A nanobody against a putative bacterial monooxygenase

The starting design was a nanobody that sat across a helical patch and an adjoining strand of its target, a putative bacterial monooxygenase. All structures and changes in binding described here came from computation, and none was checked by measurement.

Target sequence: MPLTIIADIRAEAGREDLVHAELAKLVAPTRAEAGCLQYDLHRAHEDGRHFFFYETWEDRDLWQAHMAAPHIASYLAATEGAVASFTVTEMERVA

Starting nanobody, numbered sequentially along the chain: EVQLVESGGRLVRTGGSLRLSCAASGYTSDFTPDGWFRQAPGKEREVVAAILDMIGMTWYADSVKGRFTISRDNAKNTVYLQMNSLKPEDTAVYYCARSASERTWSFDRDFFDYWGQGTQVTVSS

In silico complex, binder last:
Amino acid sequence: MPLTIIADIRAEAGREDLVHAELAKLVAPTRAEAGCLQYDLHRAHEDGRHFFFYETWEDRDLWQAHMAAPHIASYLAATEGAVASFTVTEMERVA
Amino acid sequence: EVQLVESGGRLVRTGGSLRLSCAASGYTSDFTPDGWFRQAPGKEREVVAAILDMIGMTWYADSVKGRFTISRDNAKNTVYLQMNSLKPEDTAVYYCARSASERTWSFDRDFFDYWGQGTQVTVSS
Repeated sequence: MPLTIIADIRAEAGREDLVHAELAKLVAPTRAEAGCLQYDLHRAHEDGRHFFFYETWEDRDLWQAHMAAPHIASYLAATEGAVASFTVTEMERVA
Repeated sequence: EVQLVESGGRLVRTGGSLRLSCAASGYTSDFTPDGWFRQAPGKEREVVAAILDMIGMTWYADSVKGRFTISRDNAKNTVYLQMNSLKPEDTAVYYCARSASERTWSFDRDFFDYWGQGTQVTVSS
């Protein structure tokens, strides 16, 4: 069964454009990774500091390799101090 | 059952350095965040630093950035907090913490389920 990932990212006040730009840079390299089935970035209408990834991966090992990828490391360095919260939930699609 | 034991807290002078250790026992995973928290007398427990070692992700409170470094030794299942340039306002009981779940995690206090008993750090003038 594919793995579903929900990543909820909230930028520090005044840092939302930086966080948006750096999150957007993840999309193309991540979609090219082995096992990435879906990787969609969303921004909340009611809170421009709130971003959401909906991801689907072939399995957990491939998703864990993604989290250690160079483009993730670059994102973390570029957004140091700019992300107020980051929550990740692993899920299984049930319908 | 996961048990966490902090050590290394002691009296140090302003400007000094100290390294805290947190040894974990029981089943643990390296895809689970580790955190250091502190509580000064009369104050709420606050996050100081957190790490998800598998991806090299670290987080630091503004008050300690550039002075404190969190790290993990996976072979020893031990998390460290290197504290440099200590100030009297760093005086507190320091607690290490771990999340119970690798399926949902965050660096928020509410996502940490296991806590040690604490180790006292006192920074004198």

In CDR1, the binder's F31 rested against target W63, Q64 and M67. In CDR2, M54, I55 and M57 covered target Q64, M67, L76 and F86. CDR3 ran along the target strand, with R103 and W105 forming backbone hydrogen bonds to target E90 and V88. Each candidate was made by mutating the best binder so far, called the reference.

The first candidate combined F31->W, at the ring lying on the target helix, with D108->E, at a CDR3 residue without steady contact. Predicted binding was stronger, and this became the reference. W31 lay against target Q64 and M67, binder W105 picked up target W63, and E108 grazed target S85. The broader ring may have covered the helix better, although neither mutation was tested alone.

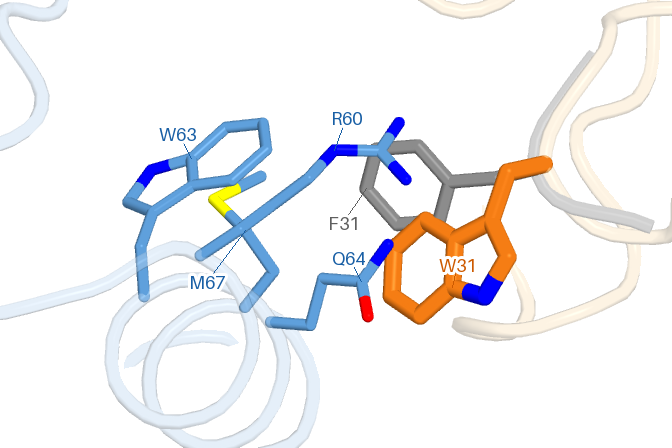
F31->W beside target R60, W63, Q64 and M67, with the old side chain gray, the new one orange and target residues blue. Each close-up shows one of several predicted models, with close polar atoms joined by dashes; the discussion ignores those that don't recur across predictions.

W31->F reversed the change over target Q64 and M67, while D34->M altered a CDR1 residue with no lasting contact. The modelled interaction got weaker, and the reference stood. F31 reached only Q64, and binder W105 lost its packing against target M67 and V88, suggesting that the two loops settled onto the target interdependently.

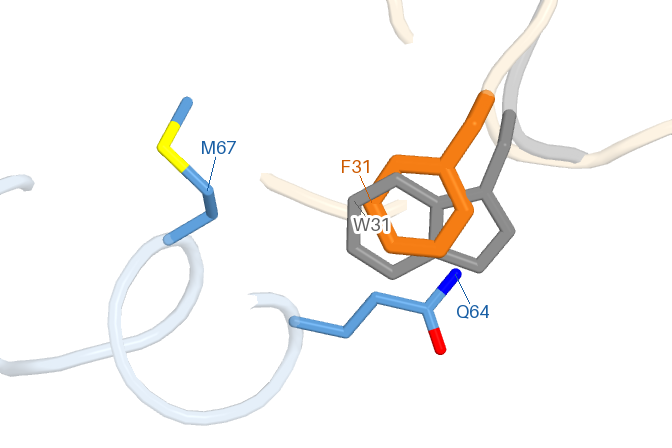
W31->F beside target Q64 and M67.

W31->Y, at the same helix contact, came with R103->S. Besides its backbone bond, R103 had formed a salt bridge with target E90 and leaned on the like-charged target R60. Predicted binding was far weaker, and the pair was dropped. No reliable pose emerged, so the loss of a long side chain against E90 was only a possible cause.

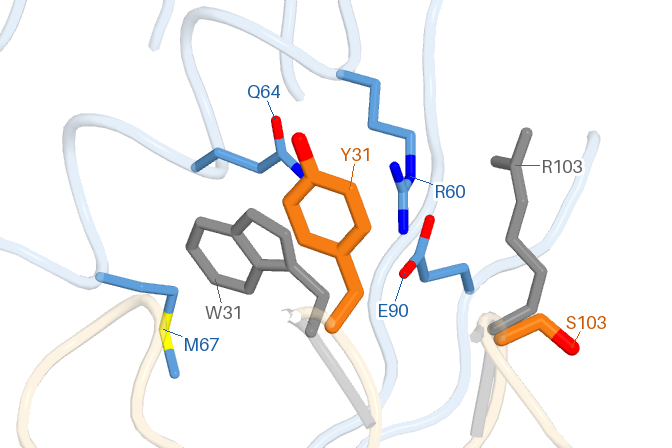
R103->S and W31->Y with target R60, Q64, M67 and E90.

W105->E and F107->R replaced two CDR3 aromatics, the first nestled against target W63, M67 and V88, the second just reaching target F86. This was a much poorer predicted binder and was discarded. It could not be placed with confidence. Burying glutamate among nonpolar side chains would plausibly have cost it water without supplying a charge partner.

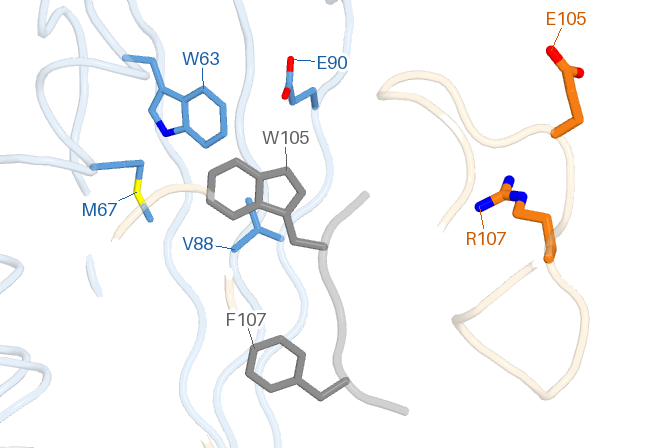
W105->E and F107->R laid onto the reference pose, with target W63, M67, V88 and E90.

R103->H and W105->L changed the arginine lying against target R60 and E90 and the tryptophan on target W63, M67 and V88. The modelled interaction got stronger, and both were carried forward. H103 packed against and hydrogen-bonded to E90, L105 met target F86, and both backbone bonds survived. Binder I55, K65 and F107 gained contacts with target A68, E80 and F86, respectively. Relief of repulsion near R60 may have outweighed the lost salt bridge, or the smaller leucine may have let the binder seat better.

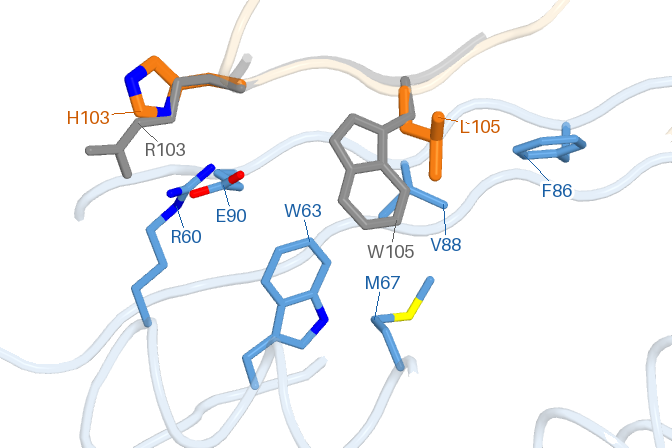
W105->L and R103->H with target R60, W63, M67, F86, V88 and E90.

W59->M altered a CDR2 residue that skimmed target V83 and A84, and S106->Y replaced a serine that touched target T87 and hydrogen-bonded to the backbone of target F86. Predicted binding was much weaker, leaving the reference unchanged. There was no dependable pose, but tyrosine was probably too large to take serine's place so near the strand.

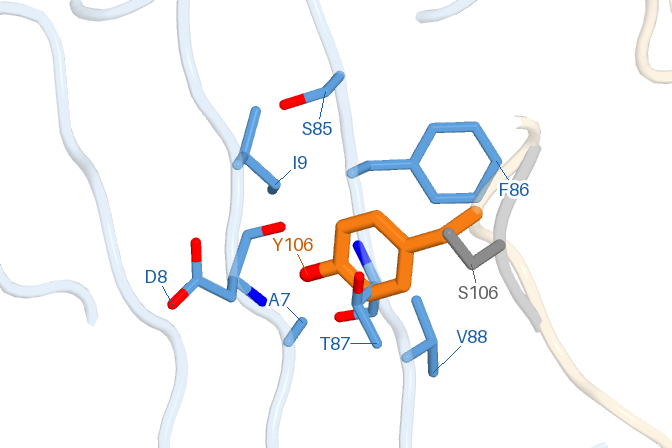
S106->Y laid onto the reference pose, near target S85, F86, T87 and V88.

Next came T104->V, in light contact with target T87, V88 and T89, and F111->Y, whose original ring rested on T87. The candidate was a better predicted binder and became the reference. V104 kept the same light contacts, Y111 only brushed T87, and binder K65 and E108 lost their packing with target E80 and hydrogen bond to target S85, respectively. The contacts did not explain the gain, though valine's preference for an extended backbone may have helped.

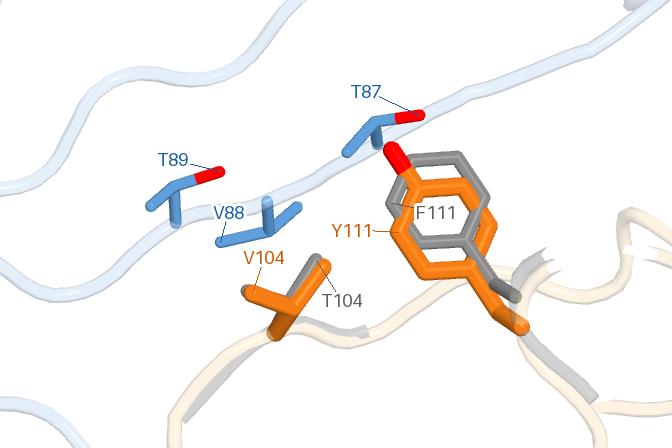
T104->V and F111->Y beside target T87, V88 and T89.

A100->G changed a CDR3 residue without steady contact, and L105->I changed one that by now held only its backbone bond to target V88. Predicted binding was stronger, and both mutations were kept. I105 retained that bond and packed against target W63 and F86, while binder S106 gained a hydrogen bond to target T87. Isoleucine's branching near the backbone probably suited both the strand pairing and the nonpolar patch. The gain came despite framework D62 approaching the like-charged target E12.

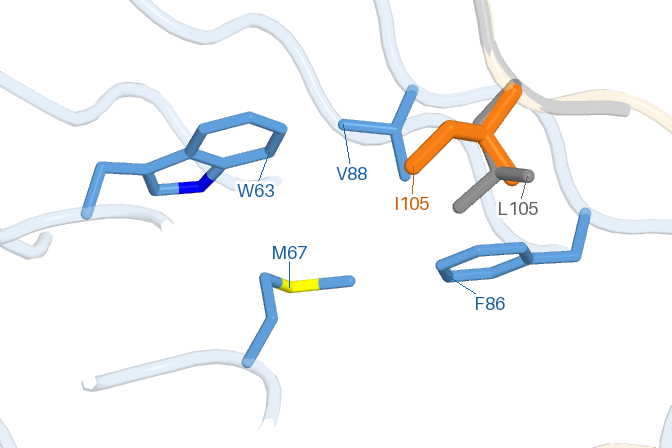
L105->I among target W63, M67, F86 and V88.

W31->F and V104->T restored starting residues at the contact with target Q64 and M67 and at the light contact with target T87 to T89. The modelled interaction got weaker, so the reference stayed. F31 touched target W63 as well as Q64 and M67, and T104 sat much as valine had, but binder S106 lost its hydrogen bond to T87. Reaching more of the helix evidently did not ensure a better fit.

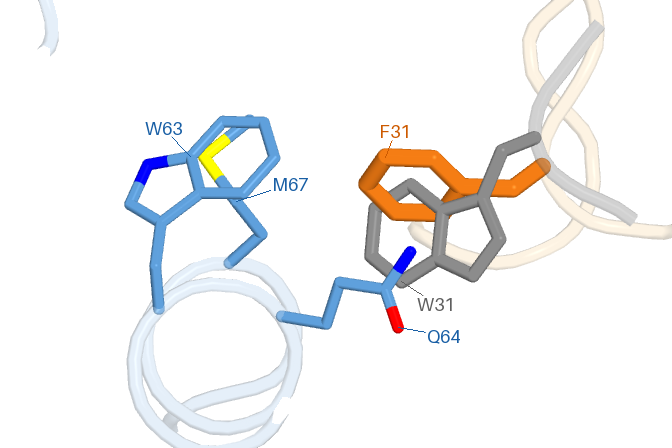
W31->F beside target W63, Q64 and M67.

W31->F, again over target Q64 and M67, was then paired with P33->A, at a CDR1 proline with no stable contact. This proved a far poorer predicted binder and was set aside. F31 shifted to target R60, and binder E102 lost a backbone hydrogen bond to that residue. Binder L52, M54 and I105 found new packing on target F86, W63 and V88, respectively. The rearrangement suggested that proline had helped hold CDR1 in shape.

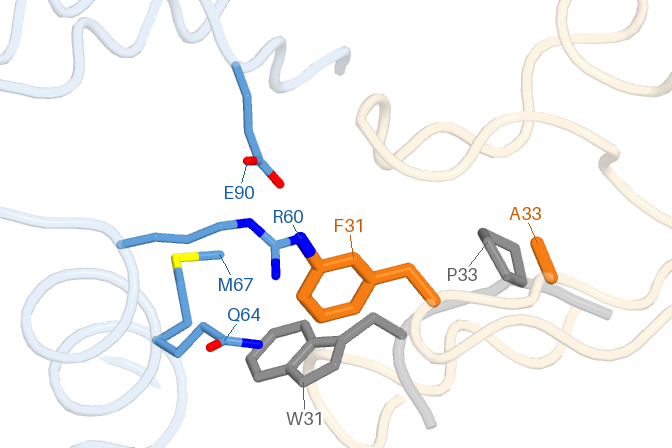
W31->F and P33->A with target R60, Q64, M67 and E90.

Another candidate joined W31->Y on the helix to M57->F, where methionine lay against target L76 and F86. Predicted binding was weaker, and neither mutation was kept. F57 preserved both contacts, whereas Y31 held target Q64 but lost M67. Reduced coverage of the helix was a plausible cause, though a cost from the more rigid F57 could not be excluded.

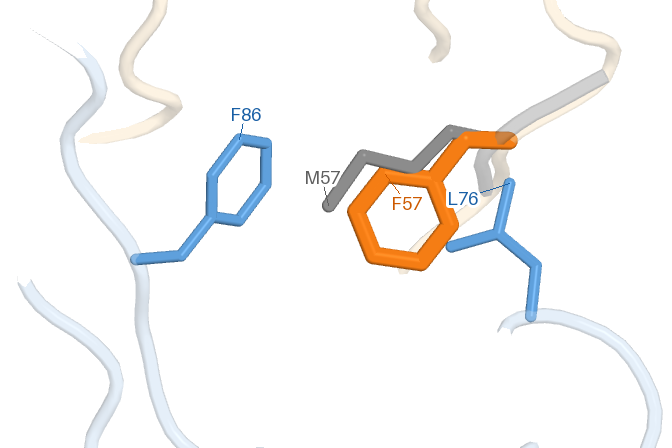
M57->F beside target L76 and F86.

W59->V replaced a tryptophan now hydrogen-bonded to the backbone of target A84, and E108->L a glutamate at the fringe of target S85 and T87. The modelled interaction got far weaker, and the reference was retained. The candidate had no well-defined pose. Valine's side chain cannot donate a hydrogen bond, nor could the methionine tried earlier, which may have mattered both times.

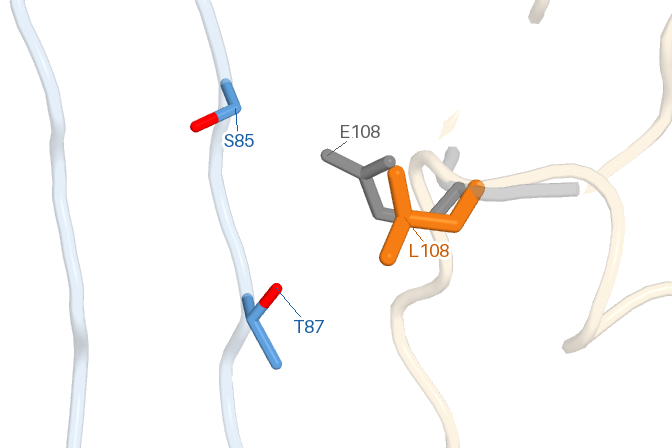
E108->L laid onto the reference pose, beside target S85 and T87.

I55->Y changed a CDR2 side chain seated on target M67 and L76, while F107->V changed one in slight contact with target F86. The result was a much poorer predicted binder, which was not kept. With its placement uncertain, crowding by tyrosine and the loss of phenylalanine's bulk within CDR3 both remained conjectures.

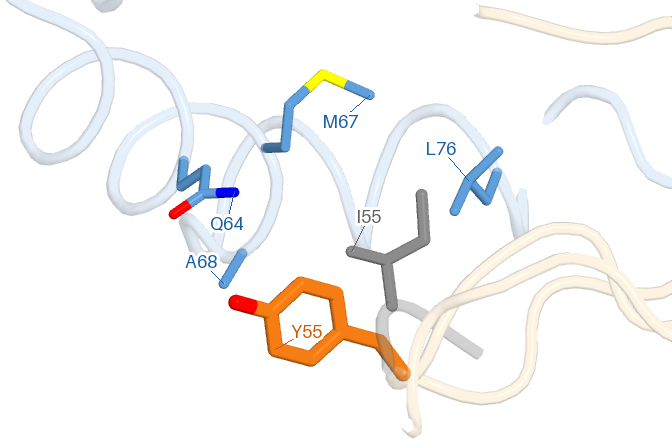
I55->Y laid onto the reference pose, with target Q64, M67, A68 and L76.

W31->Y, at target Q64 and M67, was also combined with E102->T, at the CDR3 residue sharing a backbone hydrogen bond with target R60. Predicted binding was weaker, and the reference held. T102 kept the bond, and binder W59 and K65 gained bonds to the backbone of target V83 and G81, but Y31 again missed M67. That loss, or the removal of a negative charge near R60, may have been responsible.

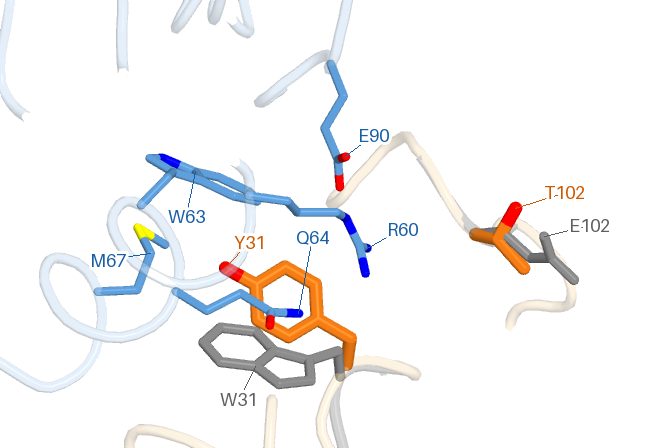
W31->Y and E102->T with target R60, W63, Q64, M67 and E90.

H103->R and I105->L brought back earlier residues where histidine engaged target E90 and isoleucine met target W63 and F86. The modelled interaction got weaker, and both were rejected. R103 regained its salt bridge to E90, and binder E102 formed one with target R60, but the arginine again lay near R60's positive charge and L105 kept only its backbone bond. The salt bridges apparently did not make up for the repulsion and lost packing.

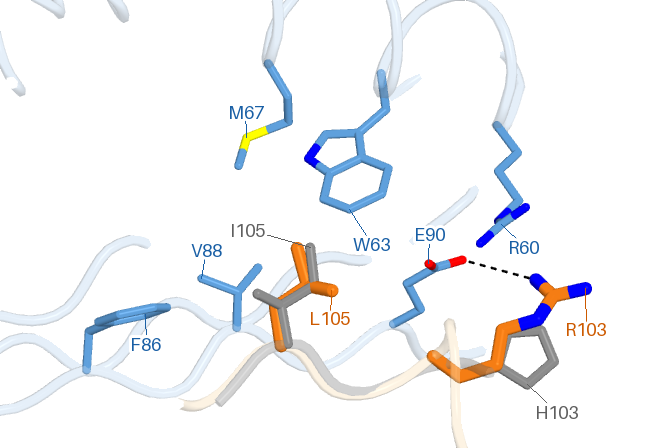
H103->R and I105->L with target R60, W63, M67, F86, V88 and E90.

M57->V and I105->T changed two side chains that shared target F86, the first also touching target L76 and the second target W63. Predicted binding was far weaker, and the reference remained. No trustworthy pose was found. Threonine branches like isoleucine but is smaller and polar, and valine lacks methionine's reach, so the pair probably left the nonpolar patch poorly covered.

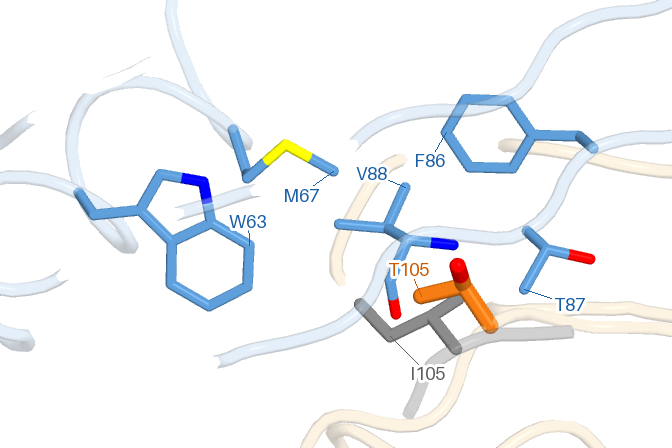
I105->T laid onto the reference pose, with target W63, M67, F86, T87 and V88.

The best design overall carried F31->W, A100->G, R103->H, T104->V, W105->I, D108->E and F111->Y. It was a far better predicted binder than the start, with a confidently modelled interface.

Final sequence: EVQLVESGGRLVRTGGSLRLSCAASGYTSDWTPDGWFRQAPGKEREVVAAILDMIGMTWYADSVKGRFTISRDNAKNTVYLQMNSLKPEDTAVYYCARSGSEHVISFERDYFDYWGQGTQVTVSS

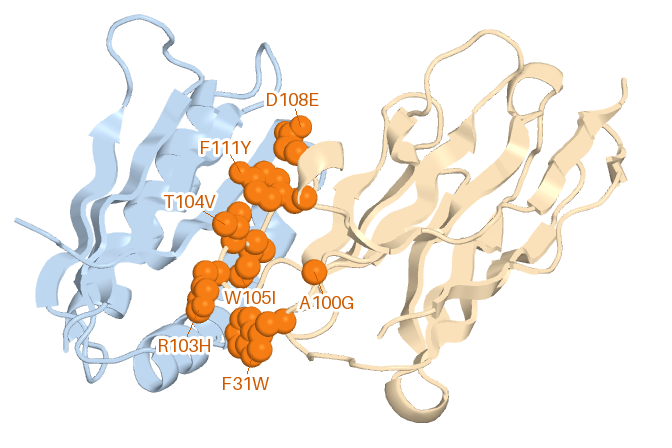
The final complex, with the target pale blue, the binder pale orange and side chains that differ from the start as orange spheres.

The predictions favored a binder that paired its CDR3 backbone with target V88 and E90 while covering the nonpolar surface of target W63, M67, L76 and F86. That cover came from tryptophan at binder position 31, isoleucine at 55 and 105, and methionine at 57. Around it, the favored polar contacts were histidine at 103 against target E90, a small serine at 106 against target T87, and hydrogen bonds from W59 to target A84 and from E102 to target R60.

Because mutations came in pairs, each single-position preference remained an inference. With that limit, the predictions argued against smaller rings at 31, polar or charged side chains at 105, bulky tyrosine at 55 or 106, arginine or serine in place of histidine at 103, and the removal of P33, W59 or F107, even where those residues made little direct contact with the target.